In Silico Affinity Maturation of an Antibody Fv Against a Cytidine Deaminase

The target is cytidine deaminase from Actinobacillus succinogenes, specifically its CMP/dCMP-type deaminase domain.

Target sequence: THADPLVQAAADAAEQAYAPYSRALSGVALQVGTQSITGRYAENAAFNPSFLPLQCALNYRRLSGLSDVPVSRIVMAESQGGLSHRSITEQLAHSYLGLEIEYFAL

Starting antibody, heavy and light variable domains: VH: EVQLVESGGSVVQPGRALRLSCAASGIILNFFGMYWVRQAPGKGLEWLGYIKNFEGRTYYADSVKGRFTISRDNSKNTLYLQMNSLRIEDTAVYYCAKDVDYLELFDHNDEVWGQGTTVTVSS VL: QSVLTQPRSVSGSPGQSVTISCTGTSSDVERYDFRSWYQQHPGKAPKFMIYDVSKRASGVPDRFSGSKSGNTASLIISGLQAEDEADYYCSSVTSGDTLVFGGGTQLTVL

A model of the two together, with the target as the first chain:
């Protein structure tokens, strides 16, 4: 558990990630105005694309009609010892939002 | 705008190895599944293999399995095809392609293909 | 084996419509996951035209359309123009996590 609710939300999302092939668990929590939005890593087989937690969270933000509400924080939580999504998530956050991520090991 | 540029094609003798490169610009290559496809002179298209976005699992056509290896260097935004034990029948134009992207935030659903690099295997 | 069969050639006159078929050789539940159609002019790289069976790639005119029925995918080109003269390839994912292309169809516009 974590004192910061956004860190806890990211950790919970990471624990619910779907990673049957890589076992790499990661999750993201966004602060969107006064709300929080989470995303979890979703891994698909073969020719179906896998999605980073941040991609899932941003897509949900858009589908929820919150695209005009700024993202002020990005928190990422991730399992250790295997494939890491940290670097690519940092690149996505920087490219699309101009933000740094707050990273937490599970 | 997305561009893929293949390089490394040359004339080589049978049994030799060759590594092809596919340099990407306008995208972060690691976000996308990537293909290698070849076309022998006067022939149709032949899929060679695929590398998954992110976790990087690879899949190969039976014709090249065990001889060809697809890899990616994210720091150089470049995809590779390592071709070992080349045979005369590997003579072809080799293309890389970015798979269709279904996630709207990347603003591109289209496959993008390079213009190709030519490999000739002859003695 | 899990080959996609296309006619070797198809022809049509300017303004007419043609259909190019792409049929999986197995009629069994071993189903083809048809994906895309590509246009290739001589000496050029293939051009991505149709994805997800029926969706047009960016900039592709609406006279190009795709469909499928059973084990056959179809590319329909209406209002034929001279520049449509090219080779056309279909693609499908098959069982065993592989992708295959059809053998190609040469379209001649007479």
């Amino acid at each position: 558990t974590h004192a910061d609710p956004l860190v806890q939300a990211a950790a919970d999302a990471a624990e619910q990630a779907y990673a049957p092939y890589s076992r790499a668990l990661s999750g993201v929590a966004l602060q969107v105005g006064t709300q929080s939005i989470t995303g979890r890593y979703a891994e698909n087989a073969a020719f179906n694309p896998s999605f980073l937690p941040l991609q899932c969270a941003l897509n949900y933000r858009r589908l929820s009609g919150l695209s005009d509400v700024p993202v002020s924080r990005i928190v990422m939580a991730e399992s250790q010892g295997g494939l890491s999504h940290r670097s690519i998530t940092e690149q996505l956050a920087h490219s699309y939002l101009g933000l740094e991520i707050e990273y937490f090991a599970l | 705008e997305v561009q893929l540029v293949e390089s490394g094609g040359s004339v080589v003798q049978p049994g030799r190895a060759l590594r092809l490169s596919c340099a990407a610009s306008g995208i972060i290559l690691n976000f996308f599944g990537m293909y290698w496809v070849r076309q022998a002179p006067g022939k149709g298209l032949e899929w060679l293999g695929y590398i998954k976005n992110f976790e990087g699992r690879t899949y190969y056509a039976d014709s090249v399995k065990g001889r060809f290896t697809i890899s990616r260097d994210n720091s150089k935004n470049t995809l590779y095809l390592q071709m070992n034990s080349l045979r005369i029948e590997d003579t072809a134009v080799y293309y890389c392609a970015k798979d269709v992207d279904y996630l709207e935030l990347f603003d591109h659903n289209d496959e993008v293909w390079g213009q190709g690099t030519t490999v000739t295997v002859s003695s | 084996q899990s080959v996609l069969t296309q006619p070797r050639s198809v022809s049509g006159s300017p303004g007419q419509s043609v259909t190019i078929s792409c049929t999986g050789t197995s009629s069994d539940v071993e189903r083809y996951d048809f994906r895309s159609w590509y246009q290739q002019h001589p000496g050029k790289a293939p051009k991505f035209m149709i994805y997800d069976v029926s969706k047009r790639a960016s900039g592709v005119p609406d006279r190009f359309s795709g469909s499928k029925s059973g084990n056959t995918a179809s590319l329909i080109i209406s209002g034929l123009q001279a520049e449509d003269e090219a080779d056309y390839y279909c693609s499908s994912v098959t069982s065993g996590d592989t992708l295959v292309f059809g053998g190609g169809t040469q379209l001649t516009v007479l």

Every structure and every binding outcome described here is computed, and none has been measured. Residues are numbered sequentially along each chain.

The first variant carries three substitutions: heavy-chain F31N + heavy-chain N53G + light-chain T98L. It is predicted to destabilize the complex severely, so the starting design remains the running best. In that design, heavy-chain Phe31 in CDR-H1 packs against target Ile88 and Leu92, heavy-chain Asn53 in CDR-H2 hydrogen-bonds to the backbone of target Ser50, and light-chain Thr98 in CDR-L3 only grazes target Phe47. The variant's modelled pose is too uncertain to read new contacts. Losing a greasy ring at 31 and a polar side chain at 53 probably both hurt, but their shares cannot be separated.

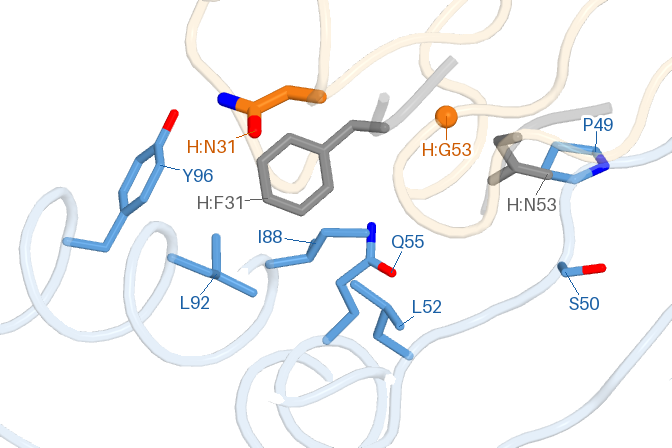
Heavy-chain F31N and N53G near target Ser50, Ile88 and Leu92, with the old side chains in gray, the new ones in orange and the target in blue. Dashes in these pictures mark polar contacts in a single prediction; the text follows the consensus of the predictions, so the two can differ.

Next comes a single substitution in CDR-H3, heavy-chain L103M. The calculation sees essentially no change, and the starting design stays in place. Leu103 packs on target Phe51, Gln55 and Asn59. Met103 keeps all three neighbors and adds Cys56. The two side chains are similar in size and both are nonpolar, which likely explains the even result.

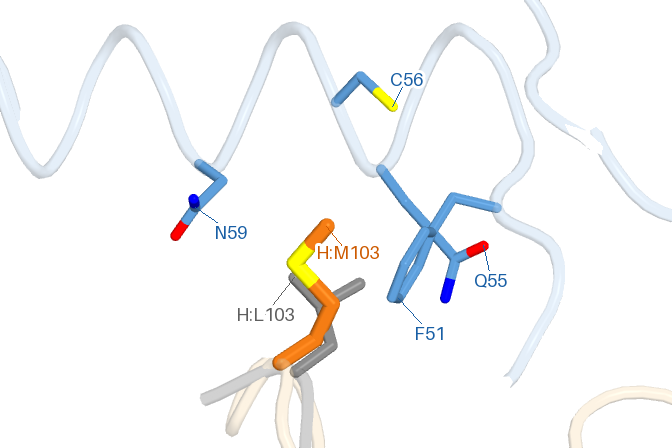
Heavy-chain L103M beside target Phe51, Gln55, Cys56 and Asn59.

The light chain is tested alone with L99N, in CDR-L3. This variant is inferior by the score, and by a wide margin, so it is not carried forward. Leu99 packs on target Phe47, a large hydrophobic side chain. The model gives no dependable position for Asn99, but a polar amide is presumably a poor partner for that ring.

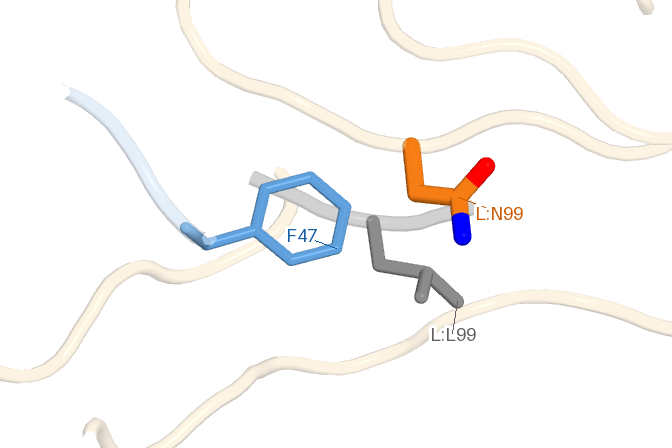
Light-chain L99N facing target Phe47.

Another single substitution, heavy-chain E55V, changes CDR-H2. The predicted effect is strongly negative, and the running best is still the starting design. Glu55 sits uncomfortably near target Glu43, which has the same charge, yet it also hydrogen-bonds to target Ser50. Valine removes the charge clash, but its side chain cannot hydrogen-bond, and that loss may matter more. The new pose is unreliable, so this remains an inference.

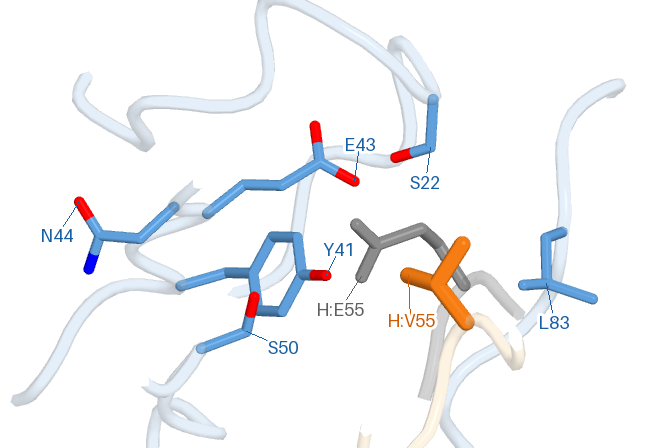
Heavy-chain E55V near target Tyr41, Glu43 and Ser50.

The following variant pairs heavy-chain F54H + heavy-chain D107P. It is disfavored by the calculation and is set aside. Phe54, in CDR-H2, packs on target Ser50, Phe51, Leu52, Gln55 and Ile88. His54 gains a hydrogen bond to target Tyr41 but keeps only Leu52 and Ile88 from the old set. Histidine is smaller and more polar than phenylalanine, so it probably fills this greasy site less well. Position 107, in CDR-H3, has no steady target contact before or after, though a role for the proline cannot be excluded.

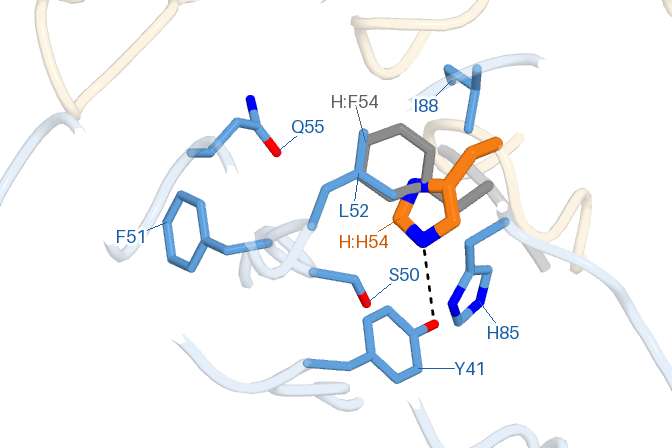
Heavy-chain F54H among target Tyr41, Phe51, Leu52, Gln55 and Ile88.

Three substitutions come together in heavy-chain F54Y + heavy-chain L103Q + light-chain D33N. The variant is superior by the score and becomes the running best. Tyr54 keeps every packing contact of Phe54 and adds a hydrogen bond to target Gln55. Gln103 still packs on target Phe51 and also hydrogen-bonds to Gln55. Light-chain residue 33, in CDR-L1, touches nothing steadily in either form. The likely gain is polar groups that meet Gln55 while the packing at 54 survives, but no single substitution can claim the credit.

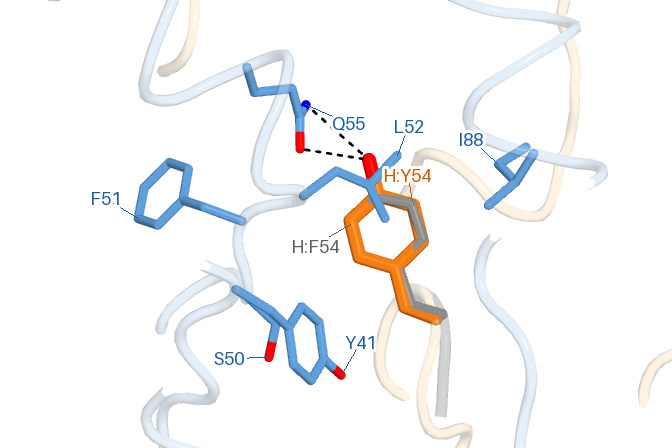
Heavy-chain F54Y near target Phe51, Leu52, Gln55 and Ile88.

Working from that design, heavy-chain Y54F + heavy-chain F106Q is tried. The modelled interaction gets weaker, and the running best is unchanged. Phe54 loses both the hydrogen bond to target Gln55 and the packing against it. In CDR-H3, Phe106 had packed on target Leu92, whereas Gln106 makes no steady contact. Swapping an aromatic ring for a polar chain beside leucine is a plausible cost, but the two effects are not separated.

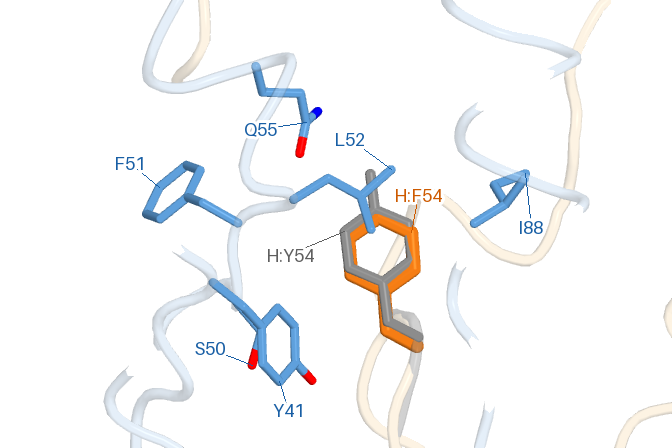
Heavy-chain Y54F beside target Ser50, Leu52, Gln55 and Ile88.

The next variant combines heavy-chain I28L + heavy-chain N53D + heavy-chain Y54L. It is predicted to destabilize the complex by a large amount and is dropped. Leu54 reaches only target Tyr41 and Leu52, giving up Ser50, Phe51, Gln55 and Ile88. Asp53 keeps its hydrogen bond to the backbone of Ser50 but no longer packs there, and Leu28, in CDR-H1, loses the firm packing that Ile28 had on target Gln91. Leucine lacks tyrosine's ring and hydroxyl, which probably accounts for part of the loss.

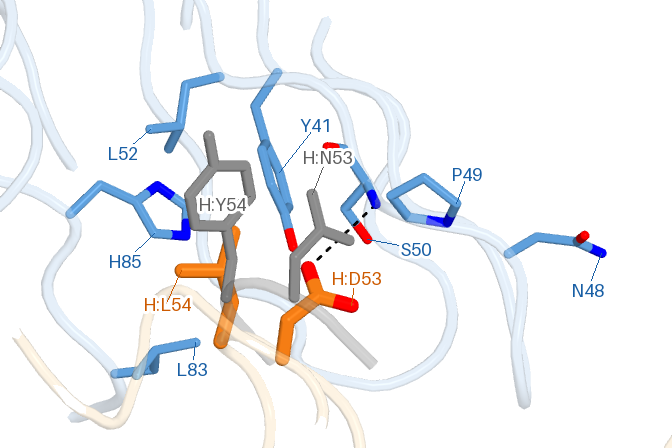
Heavy-chain Y54L and N53D near target Tyr41, Ser50 and Leu52.

Heavy-chain I28L returns, now as heavy-chain I28L + heavy-chain F106W. The calculation strongly disfavors this pair, so the running best holds. Leu28 still packs on target Gln91, as Ile28 did. Trp106 loses the contact Phe106 had with target Leu92. The larger ring may not fit in this setting, although the pair was never split.

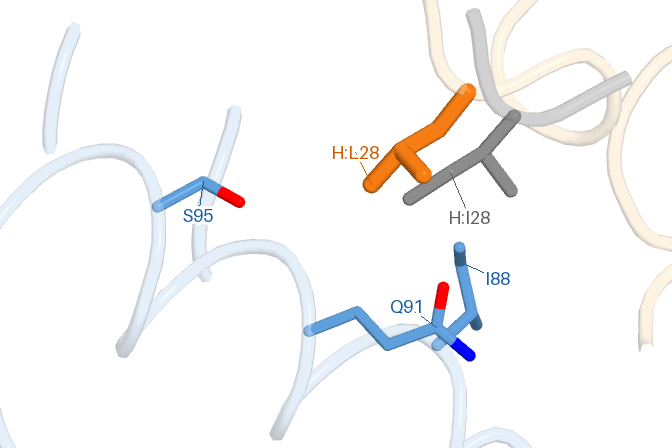
Heavy-chain I28L near target Ile88, Gln91 and Ser95.

Then comes heavy-chain F31D + heavy-chain Y54H + light-chain G96A. The predicted effect is heavily negative, and nothing is carried forward. Phe31 had packed on target Ile88 and Leu92, Tyr54 had held its broad patch, and light-chain Gly96, in CDR-L3, had made only faint contact with target Ala46 and Phe47. The model cannot place the new side chains with confidence. Putting a charge at 31, against two hydrophobic residues, is a likely contributor.

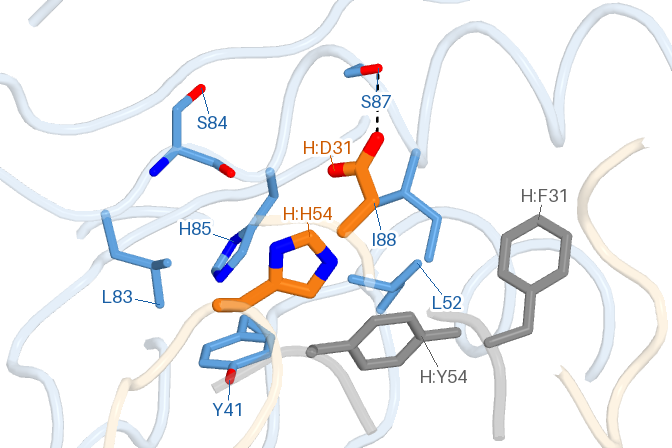
Heavy-chain Y54H and F31D near target Tyr41, Leu52 and Ile88.

Heavy-chain N53D is now tested by itself. It is far inferior by the score, and the running best stays. Asn53 packs on target Ser50 and hydrogen-bonds to its backbone. Asparagine and aspartate are nearly the same size, so the added negative charge is the likely culprit, though the new pose is too uncertain to show how.

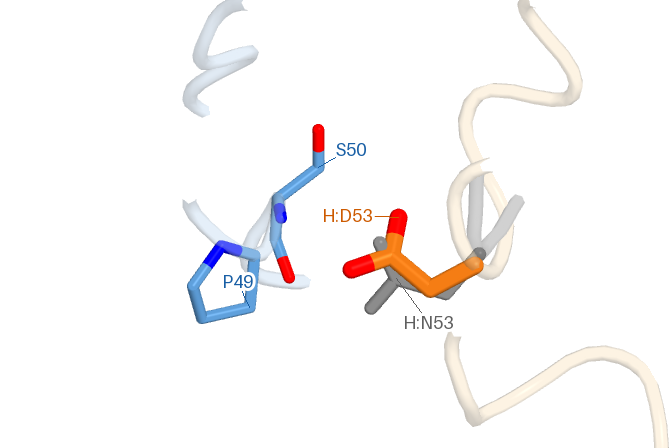
Heavy-chain N53D, laid onto the earlier design's pose, beside target Pro49 and Ser50.

Three heavy-chain substitutions follow: heavy-chain Y54F + heavy-chain E55V + heavy-chain Q103L. The complex is predicted to be much less stable, and the variant is rejected. Tyr54 and Gln103 had both hydrogen-bonded to target Gln55, and Glu55 to target Tyr41 and Ser50. None of the replacement side chains can form such bonds, which fits the result even though no trustworthy pose emerges.

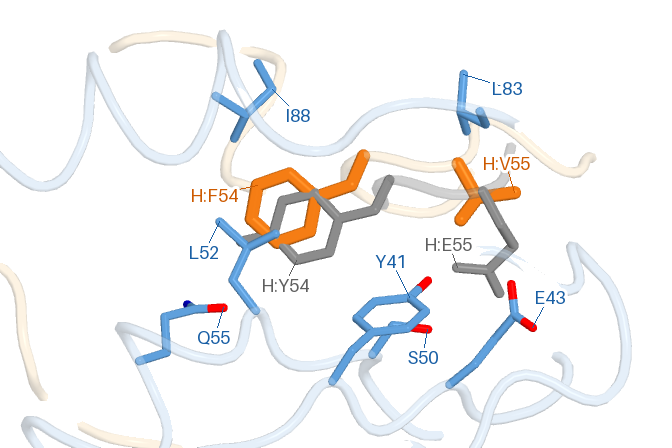
Heavy-chain Y54F and E55V near target Tyr41, Glu43, Ser50 and Gln55.

Another triple is heavy-chain N30Q + heavy-chain K52E + heavy-chain Q103L. It is disfavored by the calculation, and the running best does not move. Gln30, in CDR-H1, still packs on target Ile88 as Asn30 did. Lys52, in CDR-H2, had hydrogen-bonded to the backbone of target Asn44, Ala46 and Asn48, while Glu52 keeps only the bond to Ala46. Leu103 packs on Phe51 and Gln55 but loses the hydrogen bond to Gln55. Fewer polar contacts may explain the drop, with the blame shared.

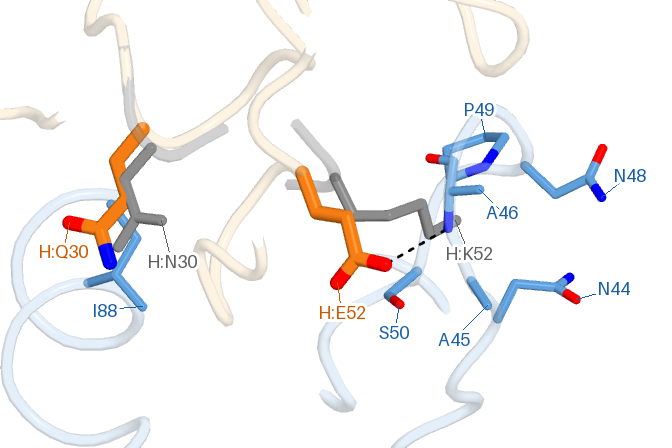
Heavy-chain K52E and N30Q near target Asn44, Ala46, Asn48 and Ile88.

Light-chain G96D is a lone substitution in CDR-L3. It is favored by the calculation and becomes the running best. Gly96 had only brushed target Ala46 and Phe47, and Asp96 has no steady target contact at all. Small shifts appear elsewhere, including light-chain Asp97 now packing on Ala46, but the contacts do not really explain the gain.

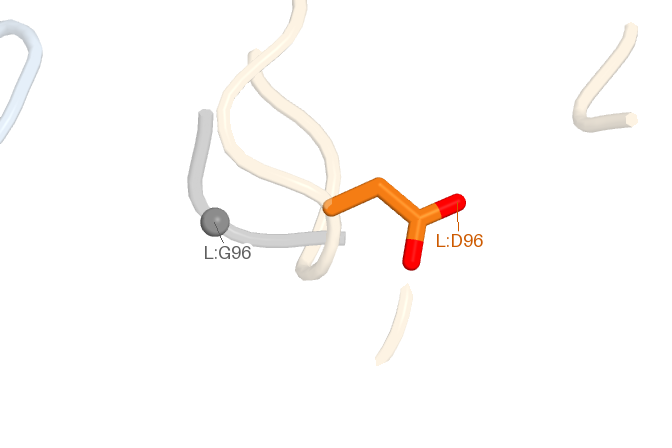
Light-chain G96D, with the old binder laid onto the new pose and no target residue close enough to be drawn.

Built on that design, heavy-chain L105F + heavy-chain F106W changes two neighbors in CDR-H3. The modelled interaction gets stronger, and this variant becomes the running best. Phe105 keeps Leu105's packing on target Leu58, Leu92 and Tyr96 and adds Gln55. Trp106 still packs on Leu92 but loses Tyr96. The larger aromatic side chain at 105 probably helps, yet the pair was not tested apart.

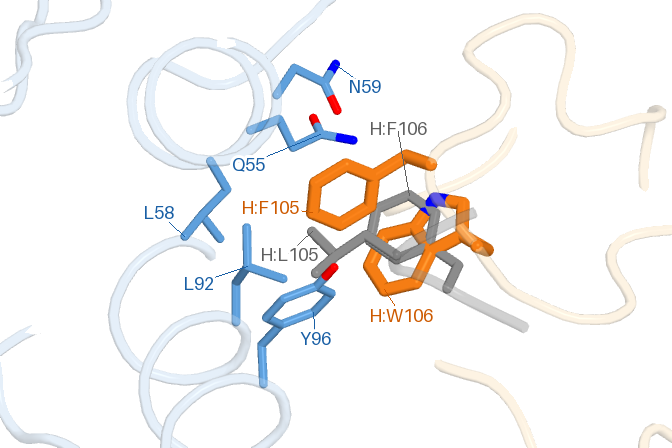
Heavy-chain L105F and F106W around target Gln55, Leu58, Leu92 and Tyr96.

That variant is the best design overall, and it is predicted to bind far more strongly than the start. Its sequence: VH: EVQLVESGGSVVQPGRALRLSCAASGIILNFFGMYWVRQAPGKGLEWLGYIKNYEGRTYYADSVKGRFTISRDNSKNTLYLQMNSLRIEDTAVYYCAKDVDYQEFWDHNDEVWGQGTTVTVSS VL: QSVLTQPRSVSGSPGQSVTISCTGTSSDVERYNFRSWYQQHPGKAPKFMIYDVSKRASGVPDRFSGSKSGNTASLIISGLQAEDEADYYCSSVTSDDTLVFGGGTQLTVL

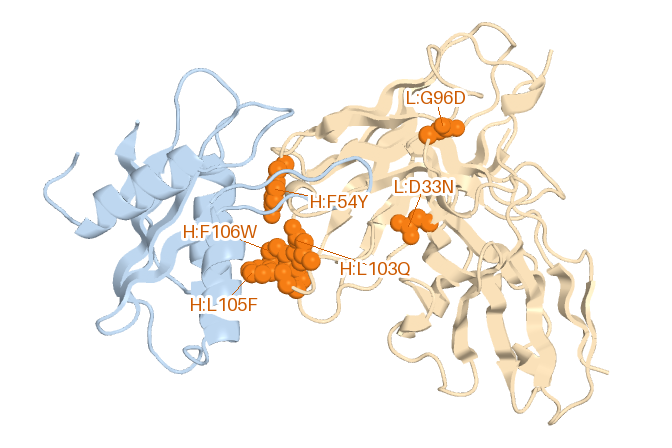
The whole final complex, with the target in pale blue, the binder in pale orange and the side chains that differ from the start as orange spheres.

The predictions suggest that this target wants an antibody that joins greasy packing to well-placed polar contacts. Heavy-chain position 54 favors an aromatic side chain, with tyrosine in the best design; histidine and leucine appear only in losing combinations. Heavy-chain Asn53 and Glu55 are best kept, since N53D and E55V each fail badly alone. Lysine at 52 looks useful for its bonds to the target's loop backbone, and Phe31 for packing on Ile88 and Leu92, but both were changed only in company. At 103, leucine and methionine score alike in the starting design, while glutamine came in with a gain and returning to leucine accompanied losses. Large aromatics at 105 and 106 suit the patch around Leu58 and Leu92, with a caution: tryptophan at 106 appears in one losing pair and one winning pair, so its value may depend on its neighbors. On the light chain, keep Leu99 against Phe47, and treat Asp96 as a predicted benefit without a clear cause. Above all, avoid placing polar or charged groups against the hydrophobic patches, and avoid removing side chains that hydrogen-bond to the loop around Ser50.